Scientist: The site on gpK, a lambda virus tail fibre assembly protein, mixes aromatic and aliphatic side chains with lysines and glutamines. How does a small binder cover the greasy parts while satisfying the polar groups among them?

The target sequence is: MSYFYSKTTGGFYPEAMKSDYPDWPADAIPVKDSDYEQLFEGQAKGKIITANESGYPVLSDPPPPTQEQLLAAAEYKRSKLMAEATQTIDTLQDAVDLDMATDDEKQSLASWKKYRVLLSRVDCTKPTWPERPD

The starting minibinder, our first template, is: GTITINVKVKNVEDDDGVTVEAKVLKDDGKVEVIVFKDPDYRIEGVKVTVDGKDTIYPVTFVDSPDGGVSIIQFTPPKDDVTVDITLKFAN

Modelled complex:
């Protein structure tokens, strides 16, 4: 399928569906199929798609990650690892409380509790992640 | 004034622990999709489409240094969108 690109909207528009668009951009220009494939392949590798001076889409280097983005990533990761650790601990603790735990489960419980303590202490502005237990 | 952000993740199994969260950022109105994943997954592709149309909008994304989180951002059109994320497990 062939696409057009609009610098004004930033979107890629399928030529085959043009009649379905009441608001097809006036600046839409055709994109070679091979260029289209390369653009999205490059985006998957971290490049960004921008328009050149002629309005044709090209790959460009992204800006570096912001401190805010890096902090958000670290906080999200800590939150997810904490939730995983808590769920695992709760199940193992139940087995211990009911006198159903194997020796391996008792050891695992201790390892996961230590891991959760270390997670709670991660400085998300300079994260160092503890090793996940087995 | 609400848009719906539908996120789809491909090439994962249910027990892989992959999670996604999407929100609209208050500061600039961009959509932010945060993906938590095993660091051995990489993003193979991301596609944003407007629901009911075949228009495709490009995104930017940032990987955390340890590879466990990816942050995808784009400026939404004023319509509901689908974010299709394709992951690939390491090599």
């Amino acid at each position: 399928m062939s696409y057009f690109y609009s610098k004004t909207t930033g979107g890629f528009y399928p030529e085959a569906m043009k009649s379905d668009y009441p608001d097809w951009p006036a600046d839409a220009i055709p994109v070679k199929d091979s260029d289209y494939e390369q653009l999205f392949e490059g985006q998957a590798k971290g490049k960004i798609i921008t328009a050149n001076e002629s309005g044709y889409p090209v790959l460009s280097d992204p800006p570096p990650p912001t401190q805010e983005q890096l902090l958000a990533a670290a906080e999200y990761k800590r939150s997810k690892l904490m939730a995983e650790a808590t769920q695992t601990i709760d199940t193992l603790q139940d087995a211990v409380d009911l006198d159903m735990a194997t020796d391996d489960e008792k050891q695992s419980l201790a390892s996961w509790k230590k891991y959760r303590v270390l997670l709670s202490r991660v400085d998300c502005t300079k994260p160092t992640w503890p090793e996940r237990p087995d | 004034g609400t848009i719906t952000i539908n996120v789809k993740v491909k090439n994962v199994e249910d027990d892989d622990g992959v999670t996604v969260e999407a929100k609209v950022l208050k500061d600039d109105g961009k959509v932010e999709v945060i993906v938590f994943k095993d660091p051995d997954y990489r993003i193979e592709g991301v596609k944003v489409t407007v629901d009911g149309k075949d228009t495709i909008y490009p995104v930017t994304f940032v990987d955390s240094p340890d590879g466990g989180v990816s942050i995808i951002q784009f400026t939404p059109p004023k319509d509901d969108v689908t974010v299709d994320i394709t992951l690939k497990f390491a090599n």

Colleague: It lays its strands against a target helix bearing Y76, K77 and K80, while its loop around I56 and P58 meets a patch around the target's F12. All the structures and binding changes here are computational predictions, not observations.

Scientist: What does E21D do in the binder's second strand?

Colleague: Predicted affinity rises, and this variant becomes the template. The glutamate only rests against the target's Y76. Aspartate keeps that contact, hydrogen bonds to Y76 and forms a salt bridge with K80. The charge is the same, so the shorter side chain probably just positions it better.

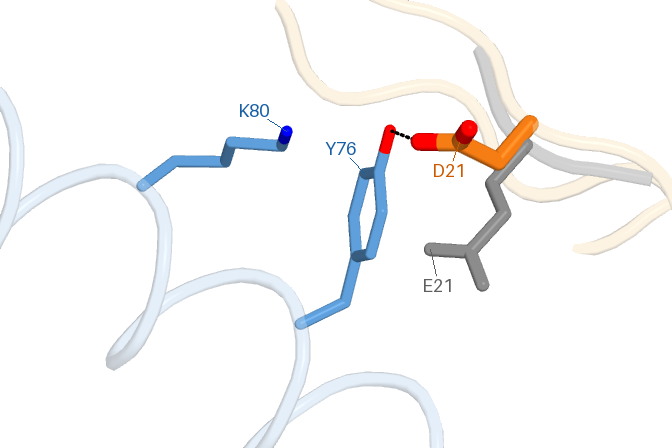
E21D beside the target's Y76 and K80, with the old side chain gray, the new one orange and target residues blue. Only one of the repeated predictions is pictured each time, with dashes for its possible hydrogen bonds; the text counts only contacts that most of the models share.

Scientist: And D21S+D66A?

Colleague: The modelled interaction gets weaker. Serine still touches the target's Y76, bonding to it through the backbone, but has no salt bridge to K80. In a binder loop, alanine gives up D66's salt bridge to K77 and hydrogen bond to W129. Leaving these lysines without acidic partners is a plausible cause, though the two edits' shares are unknown.

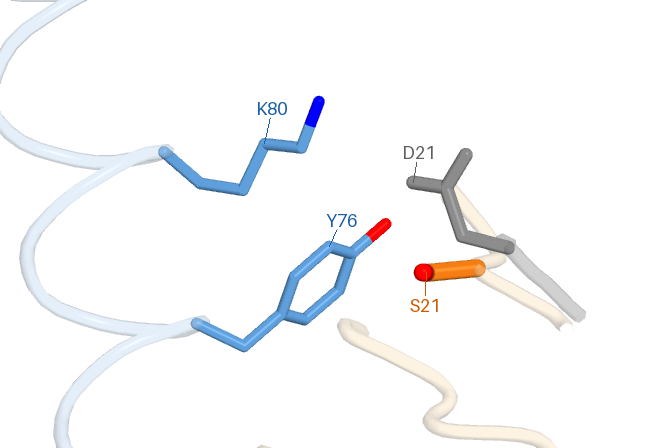
D21S with the target's Y76 and K80.

Scientist: How about I34Q+I71L, in the third and sixth strands?

Colleague: Predicted affinity is about the same, so the template stays. Glutamine still lies against the target's Y76 and adds a backbone hydrogen bond to it, while leucine covers Q69 and A73 as isoleucine does. Nearby, the binder's T19 loses its bond to Y76, so small gains and losses may cancel.

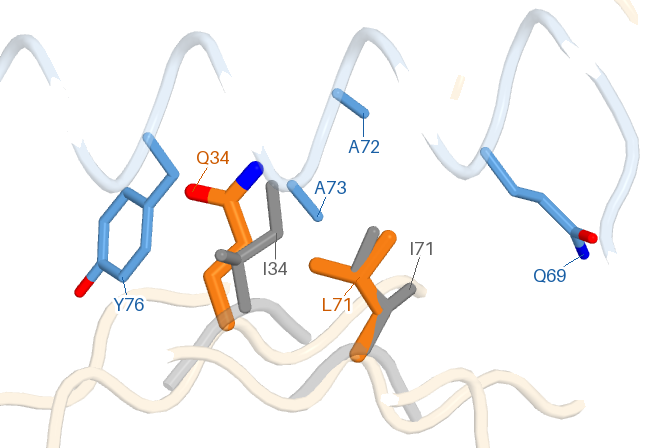
I34Q and I71L with the target's Q69, A72, A73 and Y76.

Scientist: What happens with I56F in the loop?

Colleague: It is predicted to bind much more weakly. Isoleucine nestles against the target's Y3 and F40 while its backbone pairs with that of F12. Phenylalanine keeps the pairing and Y3 but loses F40, and the binder's distant D21 loses its bonds to Y76 and K80. A rigid ring may fit poorly here and shift the whole binder.

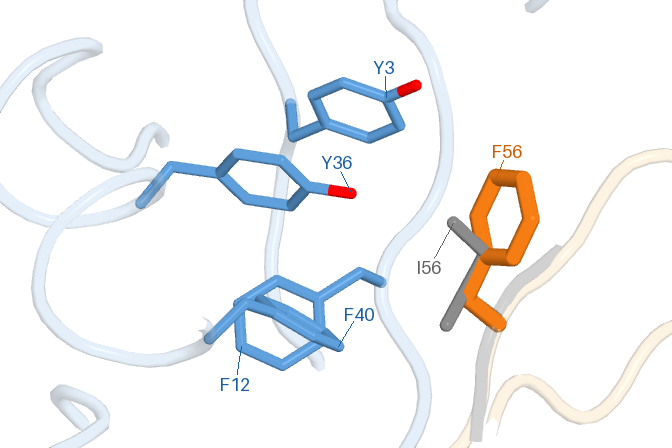
I56F among the target's Y3, F12, Y36 and F40.

Scientist: And P58S, in the same loop?

Colleague: Predicted affinity falls sharply. Proline sits against the target's F12 and I49. Serine keeps I49 and gains hydrogen bonds to the G10 backbone, but leaves F12, and the binder's D21 again loses its polar contacts. The new bonds apparently cannot replace a nonpolar ring that also stiffens the loop.

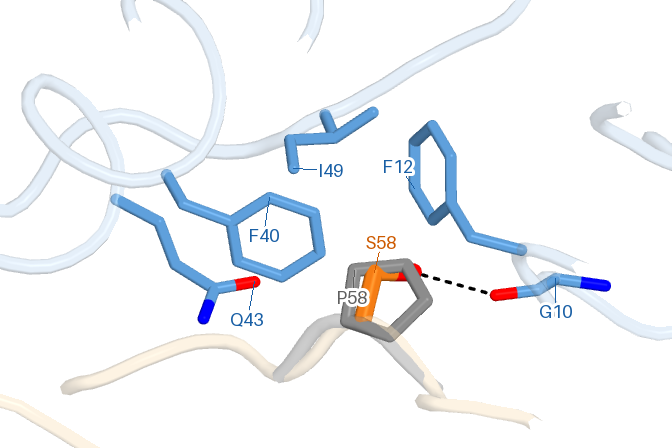
P58S with the target's G10, F12, F40, Q43 and I49.

Scientist: What about P58Y+V62D?

Colleague: The pair is computed to be strongly unfavorable. The binder's placement becomes too uncertain to describe new contacts. Tyrosine may be too large for proline's spot by the target's F12 and I49, and aspartate puts a charge where valine meets the target's nonpolar P65. Either or both could be responsible.

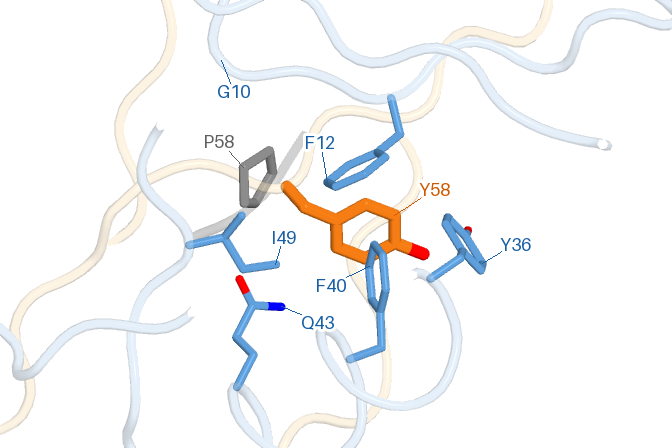
P58Y with the target's G10, F12, Y36, F40, Q43 and I49.

Scientist: Does V46Y in the fourth strand change anything?

Colleague: The modelled interaction is essentially unchanged, and valine stays. In the template it only grazes the target's Q43, whereas tyrosine lies against it. Contacts elsewhere come and go, including the loss of the binder's Q73 bond to the target's Q69, and the extra surface brings no net benefit.

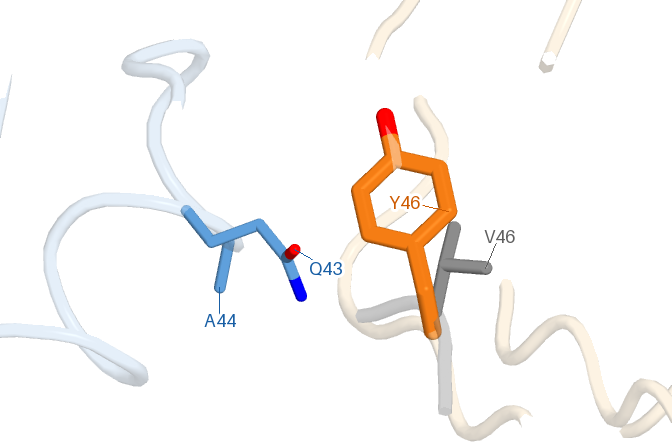
V46Y beside the target's Q43 and A44.

Scientist: And Y57F?

Colleague: Predicted affinity holds steady, so the edit is not kept. Either ring lies over the target's G10 and G11, where the absence of side chains lets a flat group approach the backbone. The hydroxyl seems dispensable.

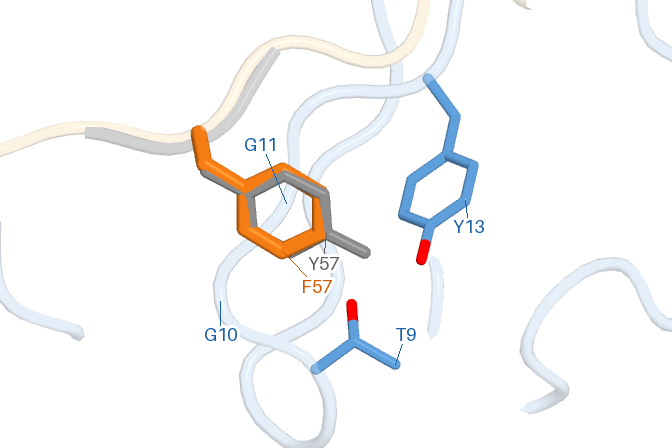
Y57F with the target's T9, G10, G11 and Y13.

Scientist: What of the opposite swap, F61Y, in the fifth strand?

Colleague: It is computed to be roughly neutral, leaving the template as it is. Phenylalanine rests on the target's A44 and G46, while tyrosine only brushes Q43 and A44. Since that loosening costs so little, this contact probably contributes little.

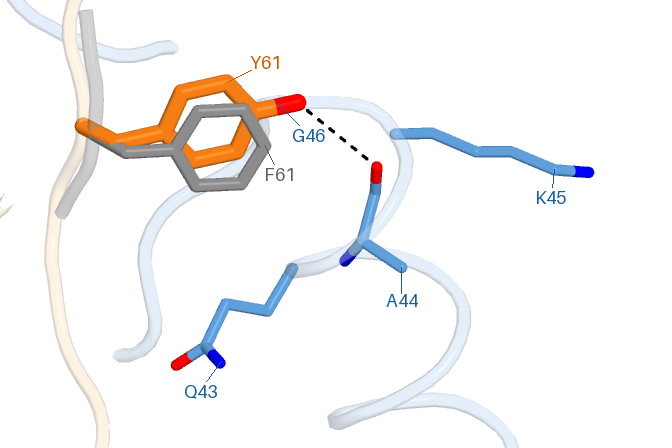
F61Y near the target's Q43, A44, K45 and G46.

Scientist: How does T19A+I56W fare?

Colleague: The modelled interaction gets far weaker. Alanine still touches the target's K80 but lacks threonine's hydrogen bond to Y76. Tryptophan keeps isoleucine's contacts, spreads onto F12 and Y36, and hydrogen bonds to Y36. Yet the binder's D21 loses its salt bridge and T60 leaves the target's I48. Given I56F, I suspect the bulky ring, though this pair does not isolate it.

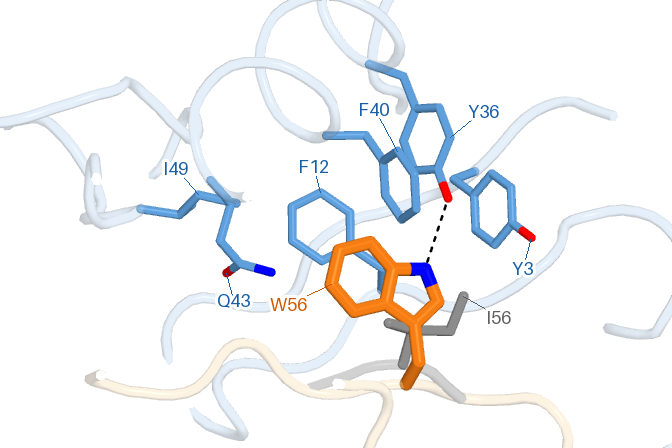
I56W among the target's Y3, F12, Y36, F40, Q43 and I49.

Scientist: And T19Y+V20L, side by side in the second strand?

Colleague: Here predicted affinity falls steeply. Tyrosine keeps the contact with the target's K80 without threonine's bond to Y76, and leucine, like valine, hardly reaches Y76. The neighbouring D21 loses its bonds to both target residues. The added bulk may disturb this strand, but I cannot say which edit matters more.

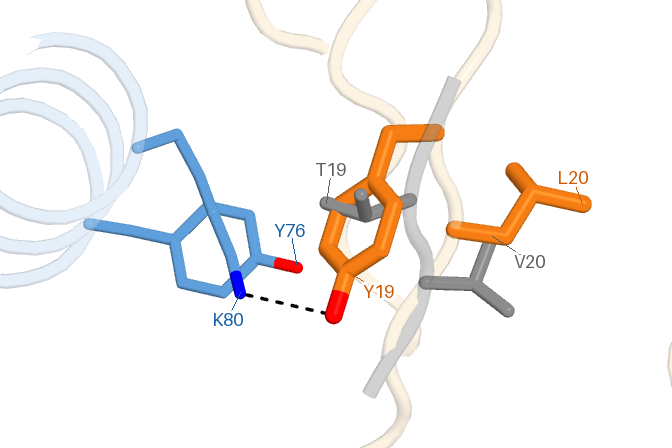
T19Y and V20L with the target's Y76 and K80.

Scientist: What does E44D do in the fourth strand?

Colleague: The variant is predicted to bind about as tightly as the template and is set aside. Both acids make only glancing contact with the target's A44, so shortening the side chain changes little locally.

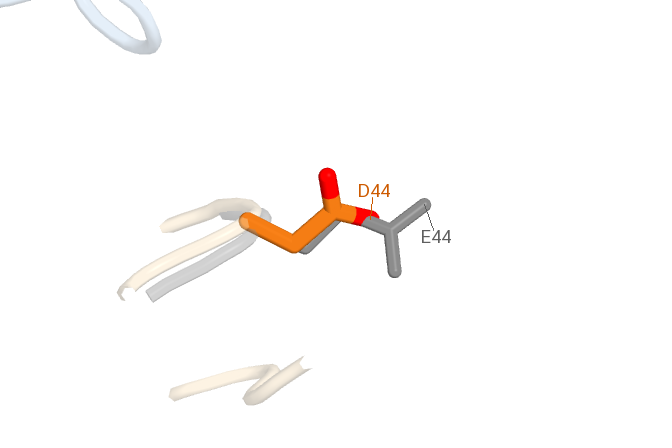
E44D, with no target residue close enough to be drawn.

Scientist: And T19F by itself?

Colleague: There is no appreciable change in predicted affinity, and threonine stays. Phenylalanine lies against the target's K80 and gives up the hydrogen bond to Y76. So that bond looks replaceable, and a ring at 19 cannot by itself explain T19Y+V20L, which leaves the tyrosine hydroxyl, V20L or their combination.

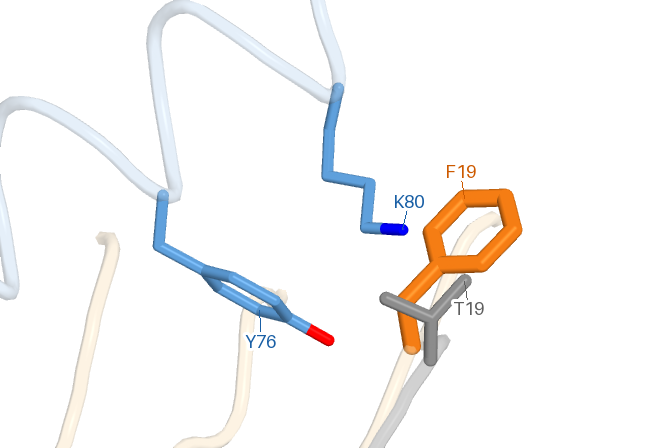
T19F with the target's Y76 and K80.

Scientist: How about V62T in the fifth strand?

Colleague: This edit is computed to be unfavorable. Threonine has nearly valine's shape and still meets the target's P65, but offers a hydroxyl to a nonpolar ring. That mismatch would fit the V62D pair too. The binder's D21 also loses its bonds to Y76 and K80, a distant change that the local contacts do not explain.

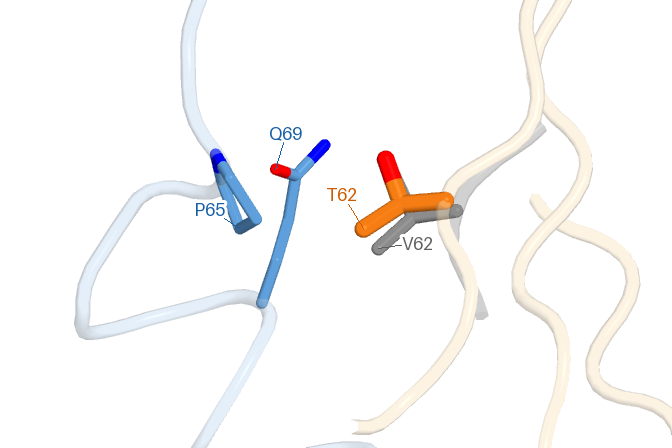
V62T beside the target's P65 and Q69.

Scientist: What about E44M?

Colleague: The modelled interaction gets stronger, so M44 joins D21 in the template. Methionine only skims the target's A44, just as glutamate does. Elsewhere the binder's D54 gains contacts with M17 and Y21, though it nears the like-charged D20 of the target, and the binder's Y57 leaves G10. Removing the charge may help, since aspartate at 44 makes no difference, but the contacts give no clear reason.

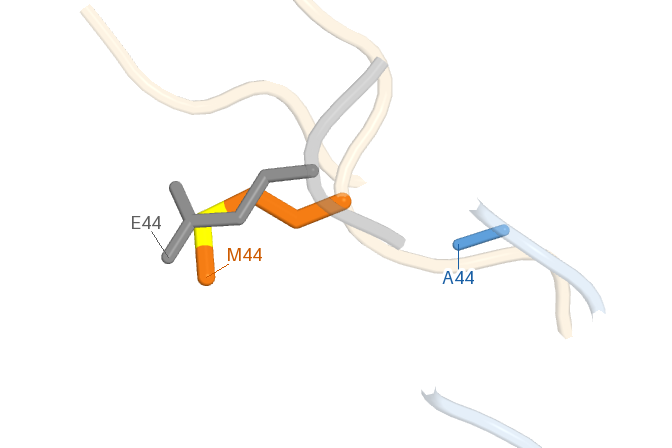
E44M near the target's A44.

Scientist: And I56K+V59S, both in the loop?

Colleague: Predicted affinity falls. Lysine keeps the backbone pairing with the target's F12 and hydrogen bonds to Y3, but loses isoleucine's nonpolar fit against Y3 and F40. Serine keeps the backbone bond to Q43 without valine's side-chain contact. Both edits trade away hydrophobic surface, which probably costs more than the new bond returns.

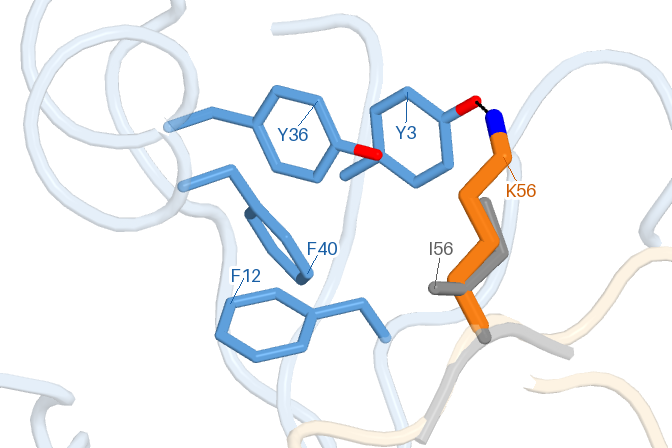
I56K among the target's Y3, F12, Y36 and F40.

Scientist: What comes of F36A+V59A?

Colleague: That variant is predicted to bind more weakly. From the third strand, phenylalanine spans the target's Y76, K77, K80 and L81, whereas alanine reaches only Y76 and K80. A59 keeps just the backbone bond to Q43, and the binder's D21 loses its polar contacts. New backbone bonds elsewhere apparently fail to offset the lost packing, though neither edit can be blamed alone.

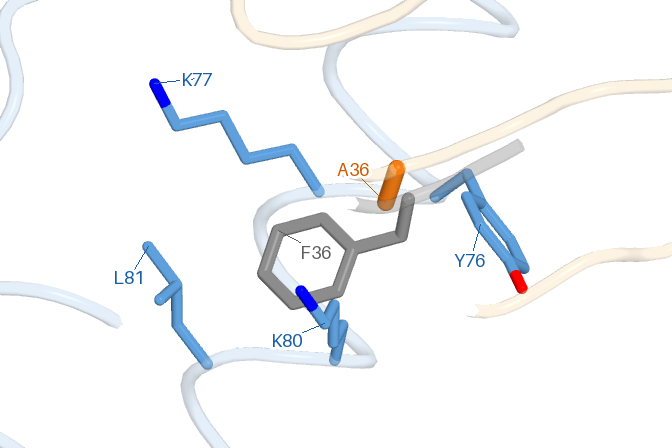
F36A with the target's Y76, K77, K80 and L81.

Scientist: And I56V?

Colleague: The modelled interaction gets weaker. Valine preserves the backbone pairing with the target's F12 and the contact with F40, but, being a carbon shorter, misses Y3. Together with the larger and charged replacements, this suggests a pocket that wants isoleucine's particular size and shape.

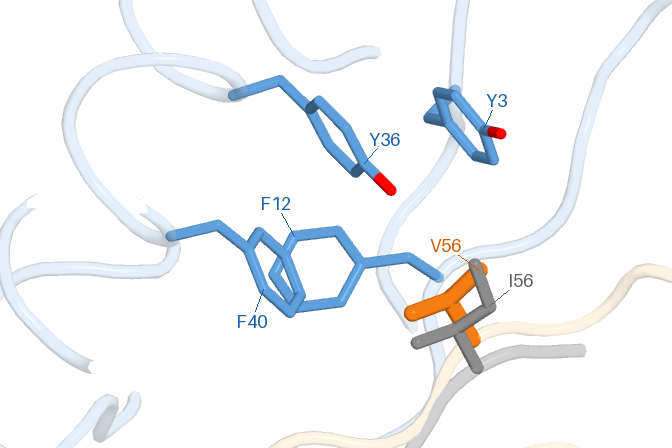
I56V among the target's Y3, F12, Y36 and F40.

Scientist: What does I34L+G68D do?

Colleague: Predicted affinity rises, and both edits enter the template. Leucine keeps the contact with the target's Y76, adds a backbone bond to it and reaches A72. In the loop, where glycine makes no lasting contact, aspartate lies along K77 and forms a salt bridge with it. The binder's T19 and V20 gain backbone bonds to Y76, while D66 loses its bond to W129 and V69 leaves K77. Better packing and charge pairing may both help, but their contributions cannot be separated.

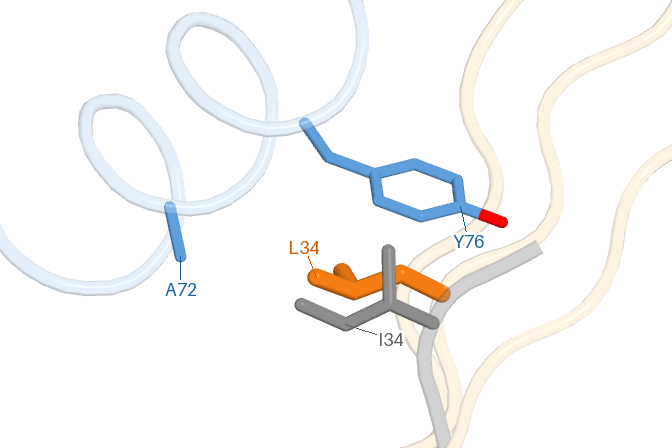
I34L with the target's A72 and Y76.

Scientist: Which design is best overall?

Colleague: The one carrying E21D+I34L+E44M+G68D. It is predicted to bind far more tightly than the start, and its modelled interface is confident.

Its sequence is: GTITINVKVKNVEDDDGVTVDAKVLKDDGKVEVLVFKDPDYRIMGVKVTVDGKDTIYPVTFVDSPDGDVSIIQFTPPKDDVTVDITLKFAN

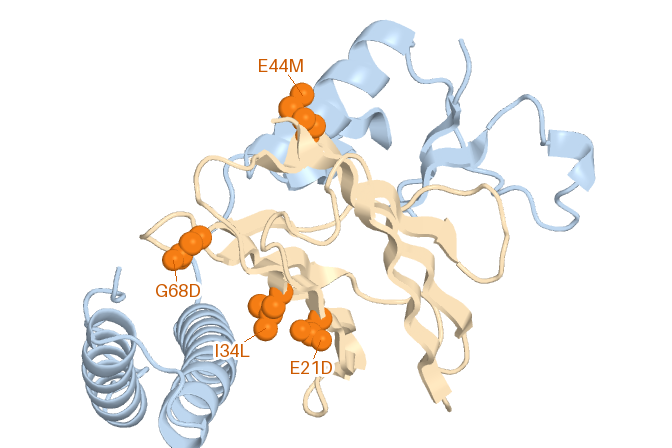
The whole final complex, with the target pale blue, the binder pale orange and side chains that differ from the start as orange spheres.

Scientist: So what does this target want from a binder?

Colleague: The predictions favor a close fit in two regions. Along the target's helix, they favor acids facing the lysines: a short aspartate at binder position 21 for K80 and Y76, and aspartates at 66 and 68 for K77. Between them go hydrophobic side chains, with F36 across the helix and L34 against A72 and Y76. The evidence for 34, 36, 66 and 68 comes only from paired edits.

At the target's aromatic patch, the predictions favor isoleucine at binder position 56, with its backbone paired to F12, and proline at 58. Valine suits 62, facing the target's P65, and probably 59, against Q43. Methionine is preferred to an acid at 44, for unclear reasons, while 19, 46, 57 and 61 each tolerate an aromatic replacement without gain.

They disfavor rings or a shorter side chain at 56, polar groups at 56, 58 or 62, and stripping the acids from the lysines. An added hydrogen bond does not appear to make up for lost nonpolar fit in the loop.